Researcher: The target is a DUF4160 domain-containing protein: MPKIFEYLGIVIFFYSNEHEPIHVHAKKGEFQSKAEFGIRNGEITEIKIKNISGASPLKGKELKNFEIFLEKYAEKIVEKWVNYFVYHKDVEFEKITKKLK

The starting nanobody, numbered sequentially along its chain, is: EVQLVESGGGLVQAGGSLRLSCAASGFTISTYRMYWYRQAPGKEREWVAAISPKGGTLYADSVKGRFTISRDNSKNTVYLQMNSLKPEDTAVYYCNVIEVGDDDDDEEYWGQGTQVTVSS

This is the structural model for those sequences.
């Protein structure tokens, strides 16, 4: 499944379940979580971070880094999701090397 | 000196509601991400919710639309509205802030915690 971002060693990627709500997976080492995006009237209204069955969730500093990333990149994630699953376009991988604040 | 003081905990029956407050001093919350964590007896501290400076919110799946984090910058205070409380929500609830610095220069502060007890 396509990697769309990497931030501070956290790999962000789409999974094959394109019929689920807009979501993204985040993995670092053995740890993995997902974020689901609530959309209303074309706007992101909420983001939920969920555990993945059979995987240990991101926690501590890794979870905080993922949370900051989501705040800054939520709209780009949704844009890439729509391009990939709805328009069937390839999406670029972007490595984010600047520490987000 | 940075201080976070939680309040509003107590004993409540299942299905009830509580509103937690976190009063901050020594800094202005308006430009910081603020967090709620909780720790149940015998368990590790776990993240519950976060709110960004611009008001964006993030939640743990376990609190599924039952909890709402909010901020009032004029009172330098963060809130956690907890509805439809379950015995599994019983924990000490902590307010948290992190000053994100360059490289490894993050500074993290915690409140003393407030006890929430949900009886069945």
């Amino acid at each position: 499944m396509p990697k769309i971002f990497e931030y501070l060693g956290i790999v962000i990627f789409f999974y094959s379940n394109e019929h689920e709500p807009i979501h993204v997976h985040a993995k670092k080492g053995e740890f993995q979580s997902k974020a689901e995006f609530g959309i209303r009237n074309g706007e992101i209204t909420e983001i939920k971070i969920k555990n993945i069955s059979g995987a240990s969730p991101l926690k501590g500093k890794e979870l905080k880094n993922f949370e900051i990333f989501l705040e800054k990149y939520a709209e780009k994630i949704v844009e890439k999701w729509v391009n990939y699953f709805v328009y069937h376009k390839d999406v670029e991988f972007e490595k984010i090397t600047k520490k987000l604040k | 000196e940075v201080q976070l003081v939680e309040s509003g905990g107590g004993l409540v029956q299942a299905g009830g509601s509580l509103r937690l407050s976190c009063a901050a001093s020594g800094f202005t919350i308006s430009t910081y991400r603020m967090y709620w964590y909780r720790q149940a007896p015998g368990k590790e501290r776990e993240w519950v919710a976060a709110i960004s400076p611009k008001g964006g919110t993030l939640y743990a799946d376990s609190v599924k639309g039952r909890f709402t984090i909010s901020r009032d910058n004029s009172k330098n205070t963060v809130y956690l509205q907890m509805n439809s409380l379950k015995p599994e929500d019983t924990a000490v609830y902590y307010c948290n802030v992190i000053e994100v610095g360059d490289d490894d220069d993050d500074e993290e502060y915690w409140g003393q915690g407030t006890q929430v007890t949900v009886s069945s």

Modeller: Every structure here is computed, and every verdict on binding is a prediction from a modelled interface, not a measurement.

Researcher: What happens with serine in place of the binder's Asn96 and arginine in place of Asp102, both in CDR3?

Modeller: Predicted binding is far weaker. Asn96 hydrogen-bonds to the target's Lys64, and Asp102 forms a salt bridge with its Lys101. The variant has no reliable pose. Arginine could repel that lysine, but the two substitutions aren't separated here.

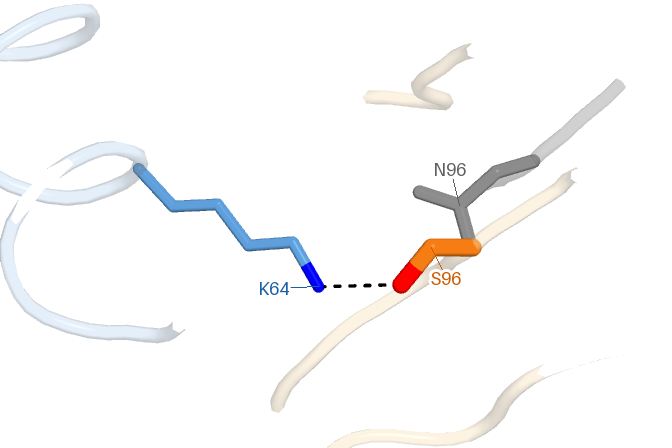
Serine in place of Asn96 near Lys64, with the old side chain gray, the new one orange and target residues blue. Here and below, any dashes link polar atoms that lie close in one sampled model; the discussion ignores those that don't recur across predictions.

Researcher: And aspartate in place of Ile98 with tyrosine in place of Glu108, also in CDR3?

Modeller: The calculation strongly disfavors the pair. Ile98 lies against the target's Lys64 while Glu108 pairs with its charge. Losing both kinds of contact may be too much, though no dependable pose emerges to show it.

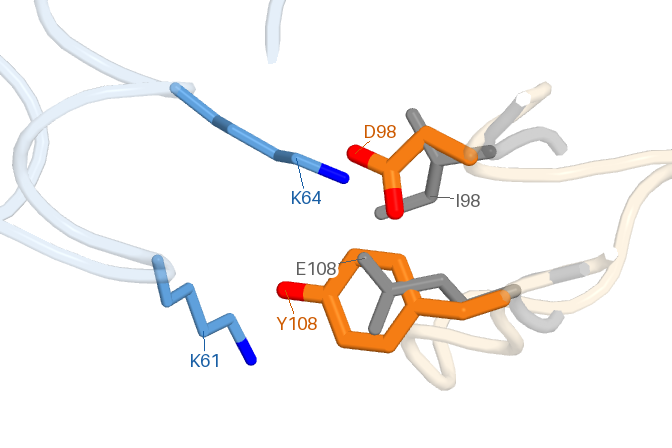
Aspartate in place of Ile98 and tyrosine in place of Glu108, with the target's Lys61 and Lys64.

Researcher: What about phenylalanine in place of Tyr35 in CDR1, plus serine in place of Asp102?

Modeller: That comes out far behind in the prediction, with no settled pose. Tyr35, which touches the target's Lys64, loses its hydroxyl, and position 102 loses the charge that attracts the target's Lys101. Either could matter.

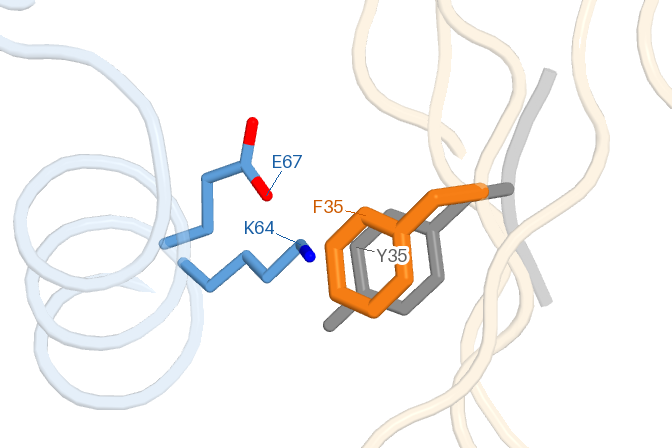
Phenylalanine in place of Tyr35, with the target's Lys64 and Glu67.

Researcher: In CDR2, how do methionine in place of Ser52 and lysine in place of Pro53 fare?

Modeller: This variant is expected to be a much stronger binder and becomes the running best. Methionine trades serine's hydrogen bond to the target's Glu71 for packing against both Glu67 and Glu71. The backbones of binder residues 53 and 54 now hydrogen-bond to Glu71, and those of 57 and 59 to the target's Ile47, although a CDR3 salt bridge disappears. Removing proline frees a backbone NH, which may help, but the credit belongs to the pair.

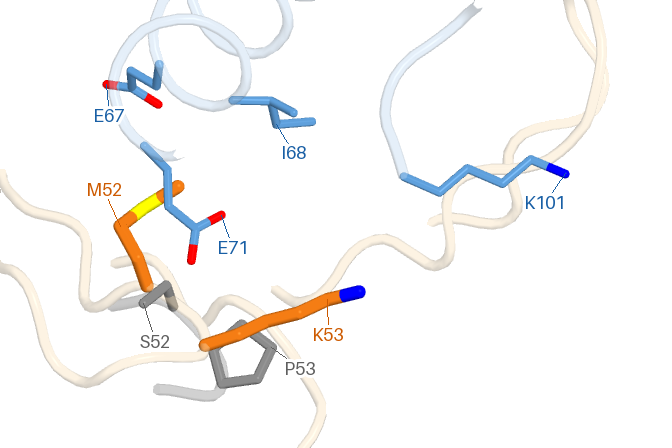
Methionine in place of Ser52 and lysine in place of Pro53, with the target's Glu67, Ile68, Glu71 and Lys101.

Researcher: From there, histidine in place of Thr57 and glutamate in place of Asp102?

Modeller: Predicted binding is about the same, so neither is kept. Histidine retains the backbone bond to the target's Ile47, and glutamate the salt bridge to its Lys101. Presumably a backbone and a negative charge are what those contacts require.

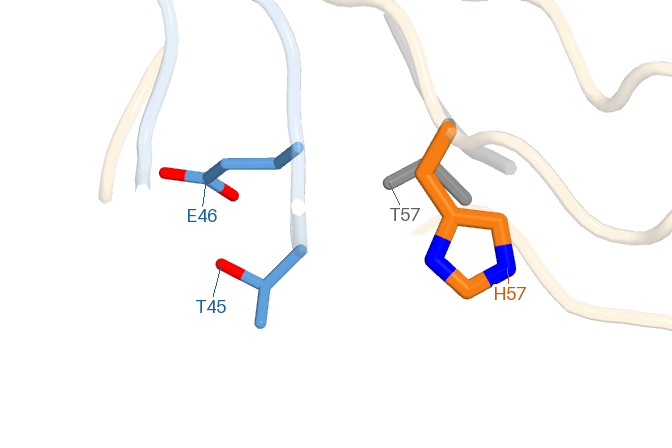
Histidine in place of Thr57, with the target's Thr45 and Glu46.

Researcher: What of tyrosine in place of Met52, with glutamate in place of Asp103 in CDR3?

Modeller: The variant comes out behind in the prediction. Tyrosine swaps packing on the target's Glu67 for a hydrogen bond to its backbone, and the binder's Lys54 loses its bond to Glu71. Position 103 keeps its backbone bond to the target's Lys99, so the rigid ring is the likelier cause, though it isn't isolated.

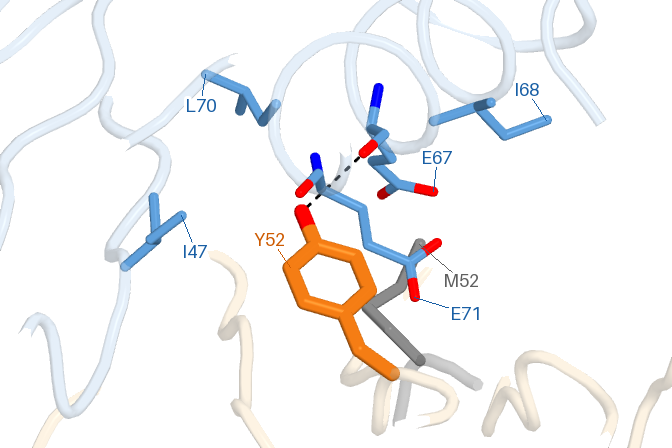
Tyrosine in place of Met52, with the target's Ile47, Glu67, Ile68, Leu70 and Glu71.

Researcher: And lysine in place of Tyr59 in CDR2, with tyrosine in place of Asp106 in CDR3?

Modeller: Predicted binding is stronger, making this the running best. Lys59 keeps the backbone bonds to the target's Ile47 and Ile49 and adds packing on Lys48. Tyr106 gives up a salt bridge to the target's Lys99, but rests against Lys64 and Lys99 and hydrogen-bonds to Asn65. Lysine's long hydrocarbon stem can suit an aromatic ring, though either substitution could supply the gain.

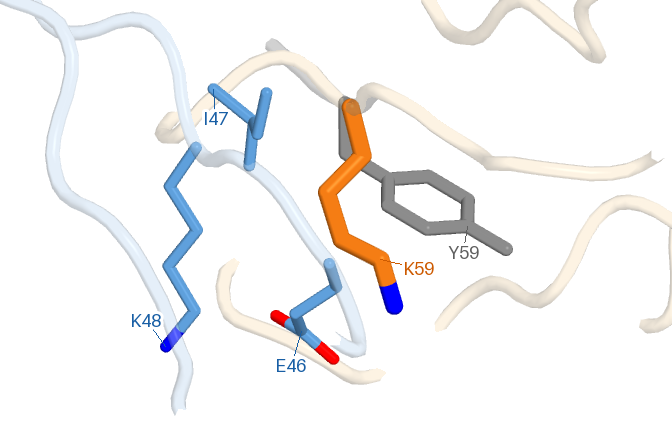
Lysine in place of Tyr59, with the target's Glu46, Ile47 and Lys48.

Researcher: What does serine in place of Asn96 do alone?

Modeller: The prediction hardly moves, and Asn96 stays. The shorter serine loses the hydrogen bond to the target's Lys64, which seems dispensable here. That casts suspicion on Arg102 in the first variant, although the surrounding design has since changed.

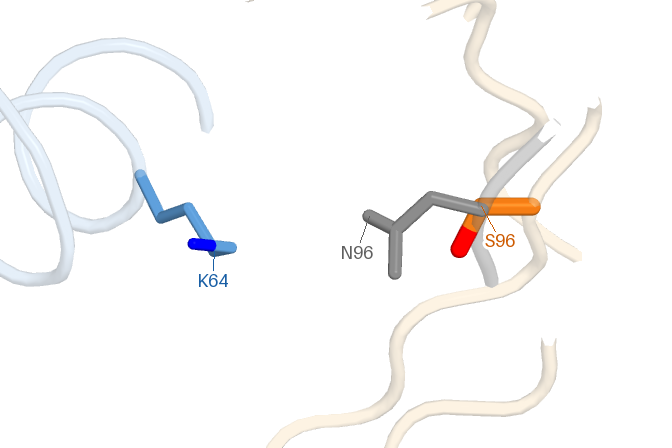
Serine in place of Asn96, with the target's Lys64.

Researcher: And lysine in place of Met52?

Modeller: It is expected to be a far weaker binder, and no trustworthy pose appears. Methionine lies against the target's Glu67 and Glu71, so a positive charge might look attractive. I infer that this spot needs uncharged packing, perhaps because burying a charge is costly.

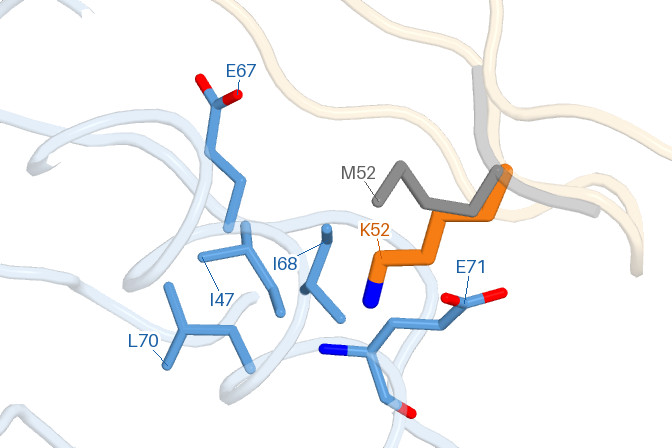
Lysine in place of Met52, laid onto the earlier design's pose, with the target's Ile47, Glu67, Ile68, Leu70 and Glu71.

Researcher: How about tyrosine in place of Leu58 in CDR2 and glutamate in place of Asp104 in CDR3?

Modeller: The pair is heavily disfavored by the calculation, leaving the pose uncertain. Leu58 nestles among the target's Ile47, Ile49, Glu67 and Leu70, where a larger ring may not fit. Asp104 makes a backbone bond to the target's Lys61, and its replacement could also contribute.

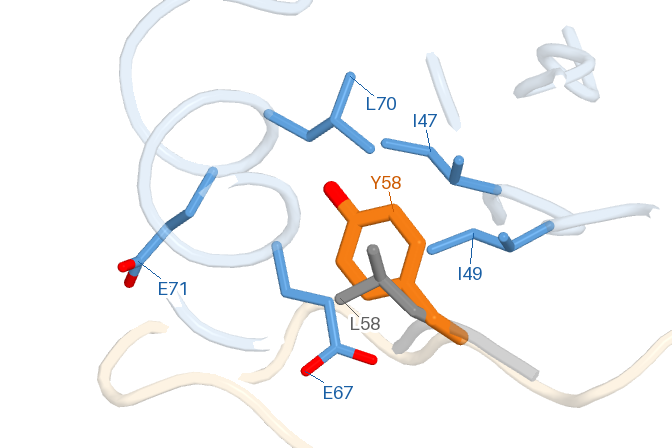
Tyrosine in place of Leu58, laid onto the earlier design's pose, with the target's Ile47, Ile49, Glu67, Leu70 and Glu71.

Researcher: What about leucine in place of Gly56 in CDR2?

Modeller: It comes out far ahead in the prediction and becomes the running best. Glycine makes no lasting contact, whereas leucine lies along the target's strand from Ile44 to Ile47 and reaches Glu71 on the helix. The binder's Thr57 also gains a backbone bond to the target's Thr45, while Leu58 loses some packing. Leucine probably fills empty, partly hydrophobic space between strand and helix.

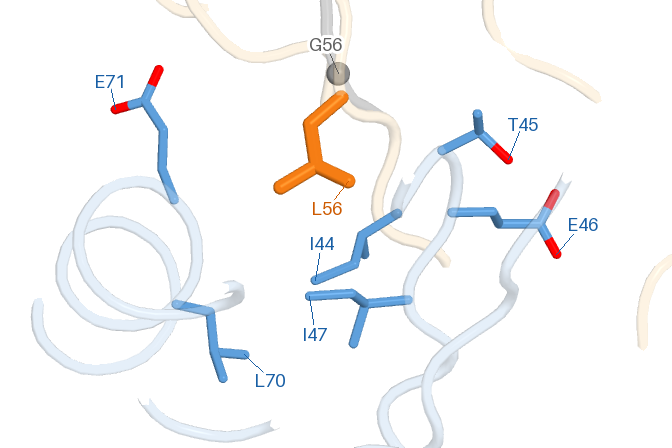
Leucine in place of Gly56, with the target's Ile44, Thr45, Glu46, Ile47, Leu70 and Glu71.

Researcher: On that design, lysine in place of Met52 together with histidine in place of Lys54?

Modeller: Predicted binding is much weaker. Lys52 touches the target's Glu67 and Glu71 without forming a salt bridge, and methionine's contact with Ile68 is gone. The binder's Lys53 also loses its bond to Glu71. Position 54 only grazes the target either way, so this echoes the result for Lys52 alone.

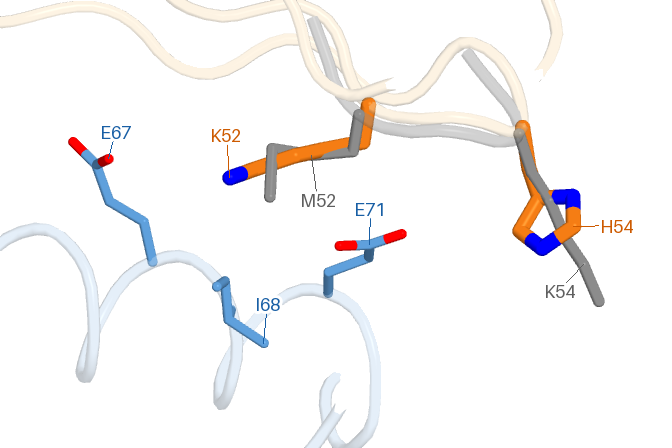
Lysine in place of Met52 and histidine in place of Lys54, with the target's Glu67, Ile68 and Glu71.

Researcher: And valine in place of Thr57?

Modeller: The calculation rates it about level, so threonine stays. Valine keeps the backbone bond to the target's Ile47 but loses those to Thr45. This suggests that Leu56 helps more through packing than through its neighbor's added bonds.

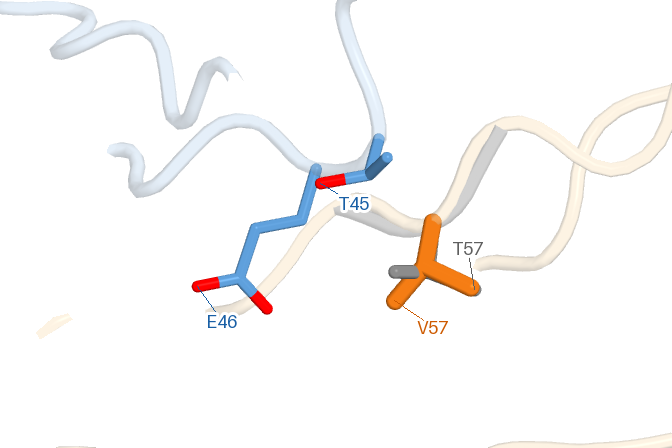
Valine in place of Thr57, with the target's Thr45 and Glu46.

Researcher: In CDR3, tyrosine in place of Asp105 and phenylalanine in place of Tyr106?

Modeller: Predicted binding is essentially unchanged, and neither is carried forward. Position 105 loses its salt bridge to the target's Lys61 and its backbone bond to Lys99. Phe106 lies against the target's Lys61, Lys64, Asn65 and Ile68, which might compensate.

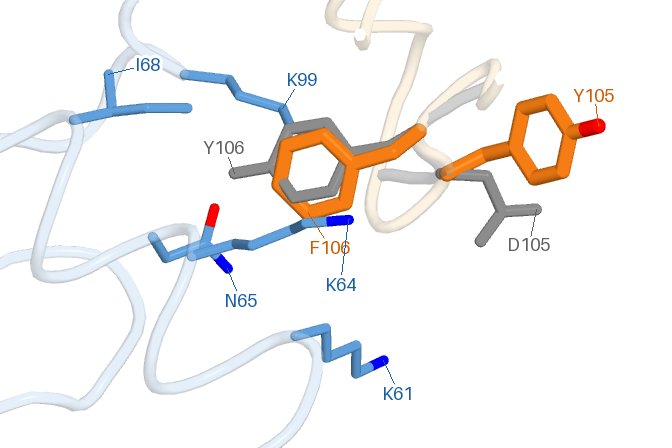
Tyrosine in place of Asp105 and phenylalanine in place of Tyr106, with the target's Lys61, Lys64, Asn65, Ile68 and Lys99.

Researcher: And phenylalanine in place of Tyr106 by itself?

Modeller: It comes out about even in the prediction, so tyrosine remains. The hydrogen bond to the target's Asn65 goes, but the ring still covers Lys64 and Ile68. The hydroxyl appears optional, and since the two Phe106 variants fare alike, so does Asp105's charge.

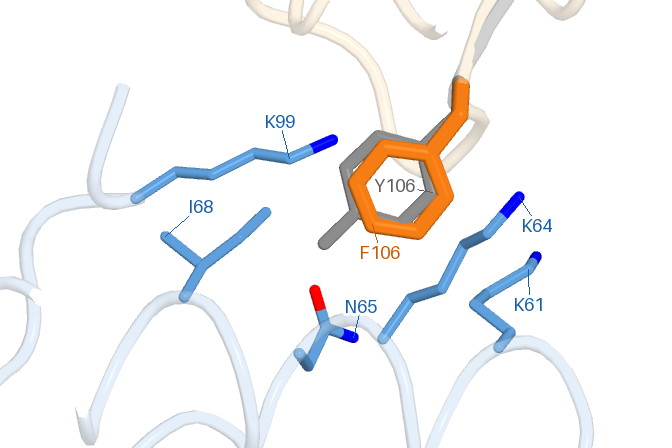
Phenylalanine in place of Tyr106, with the target's Lys61, Lys64, Asn65, Ile68 and Lys99.

Researcher: What about tyrosine in place of Glu108 alone?

Modeller: The variant is expected to bind about as well and isn't kept. Tyrosine scarcely reaches the target's Lys64, so that salt bridge seems expendable. This points toward Asp98 in the earlier pairing, though on a different background.

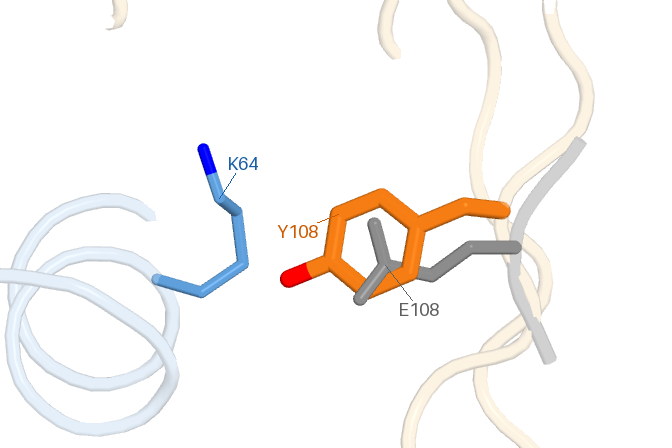
Tyrosine in place of Glu108, with the target's Lys64.

Researcher: Which design is best overall?

Modeller: The one carrying Met52, Lys53, Leu56, Lys59 and Tyr106. It has a confidently modelled interface and far stronger predicted binding than the start: EVQLVESGGGLVQAGGSLRLSCAASGFTISTYRMYWYRQAPGKEREWVAAIMKKGLTLKADSVKGRFTISRDNSKNTVYLQMNSLKPEDTAVYYCNVIEVGDDDDYEEYWGQGTQVTVSS

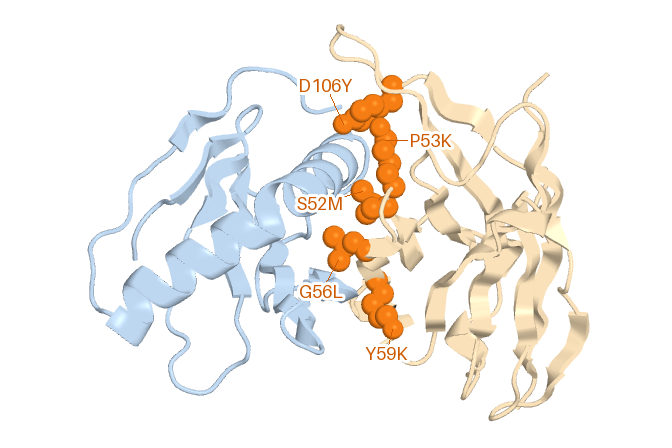
The whole final complex, with the target pale blue, the binder pale orange and side chains that differ from the start as orange spheres.

Researcher: What does this target want from a binder?

Modeller: The predictions favor a CDR2 whose backbone, at positions 57 and 59, pairs with the target's strand around Ile47 and Ile49. Position 57 tolerates varied side chains. Beside it, they favor flexible or branched hydrophobic residues: Leu56 between strand and helix, Met52 against the helix, and probably Leu58. Throughout, the binder's Trp47 covers the target's Ile49, Leu63 and Glu67, and its Arg33 pairs with Glu71.

Around the target's Lys64, the predictions favor packing from the binder's Tyr35, Ile98 and an aromatic residue at 106, while polar contacts from 96, 105 and 108 seem individually optional. An acidic residue at 102 suits the target's Lys101.

The clearest thing to avoid is lysine at 52. Tyrosine at 52 or 58, aspartate at 98, phenylalanine at 35 and loss of the acid at 102 are also disfavored, but that evidence comes only from paired substitutions.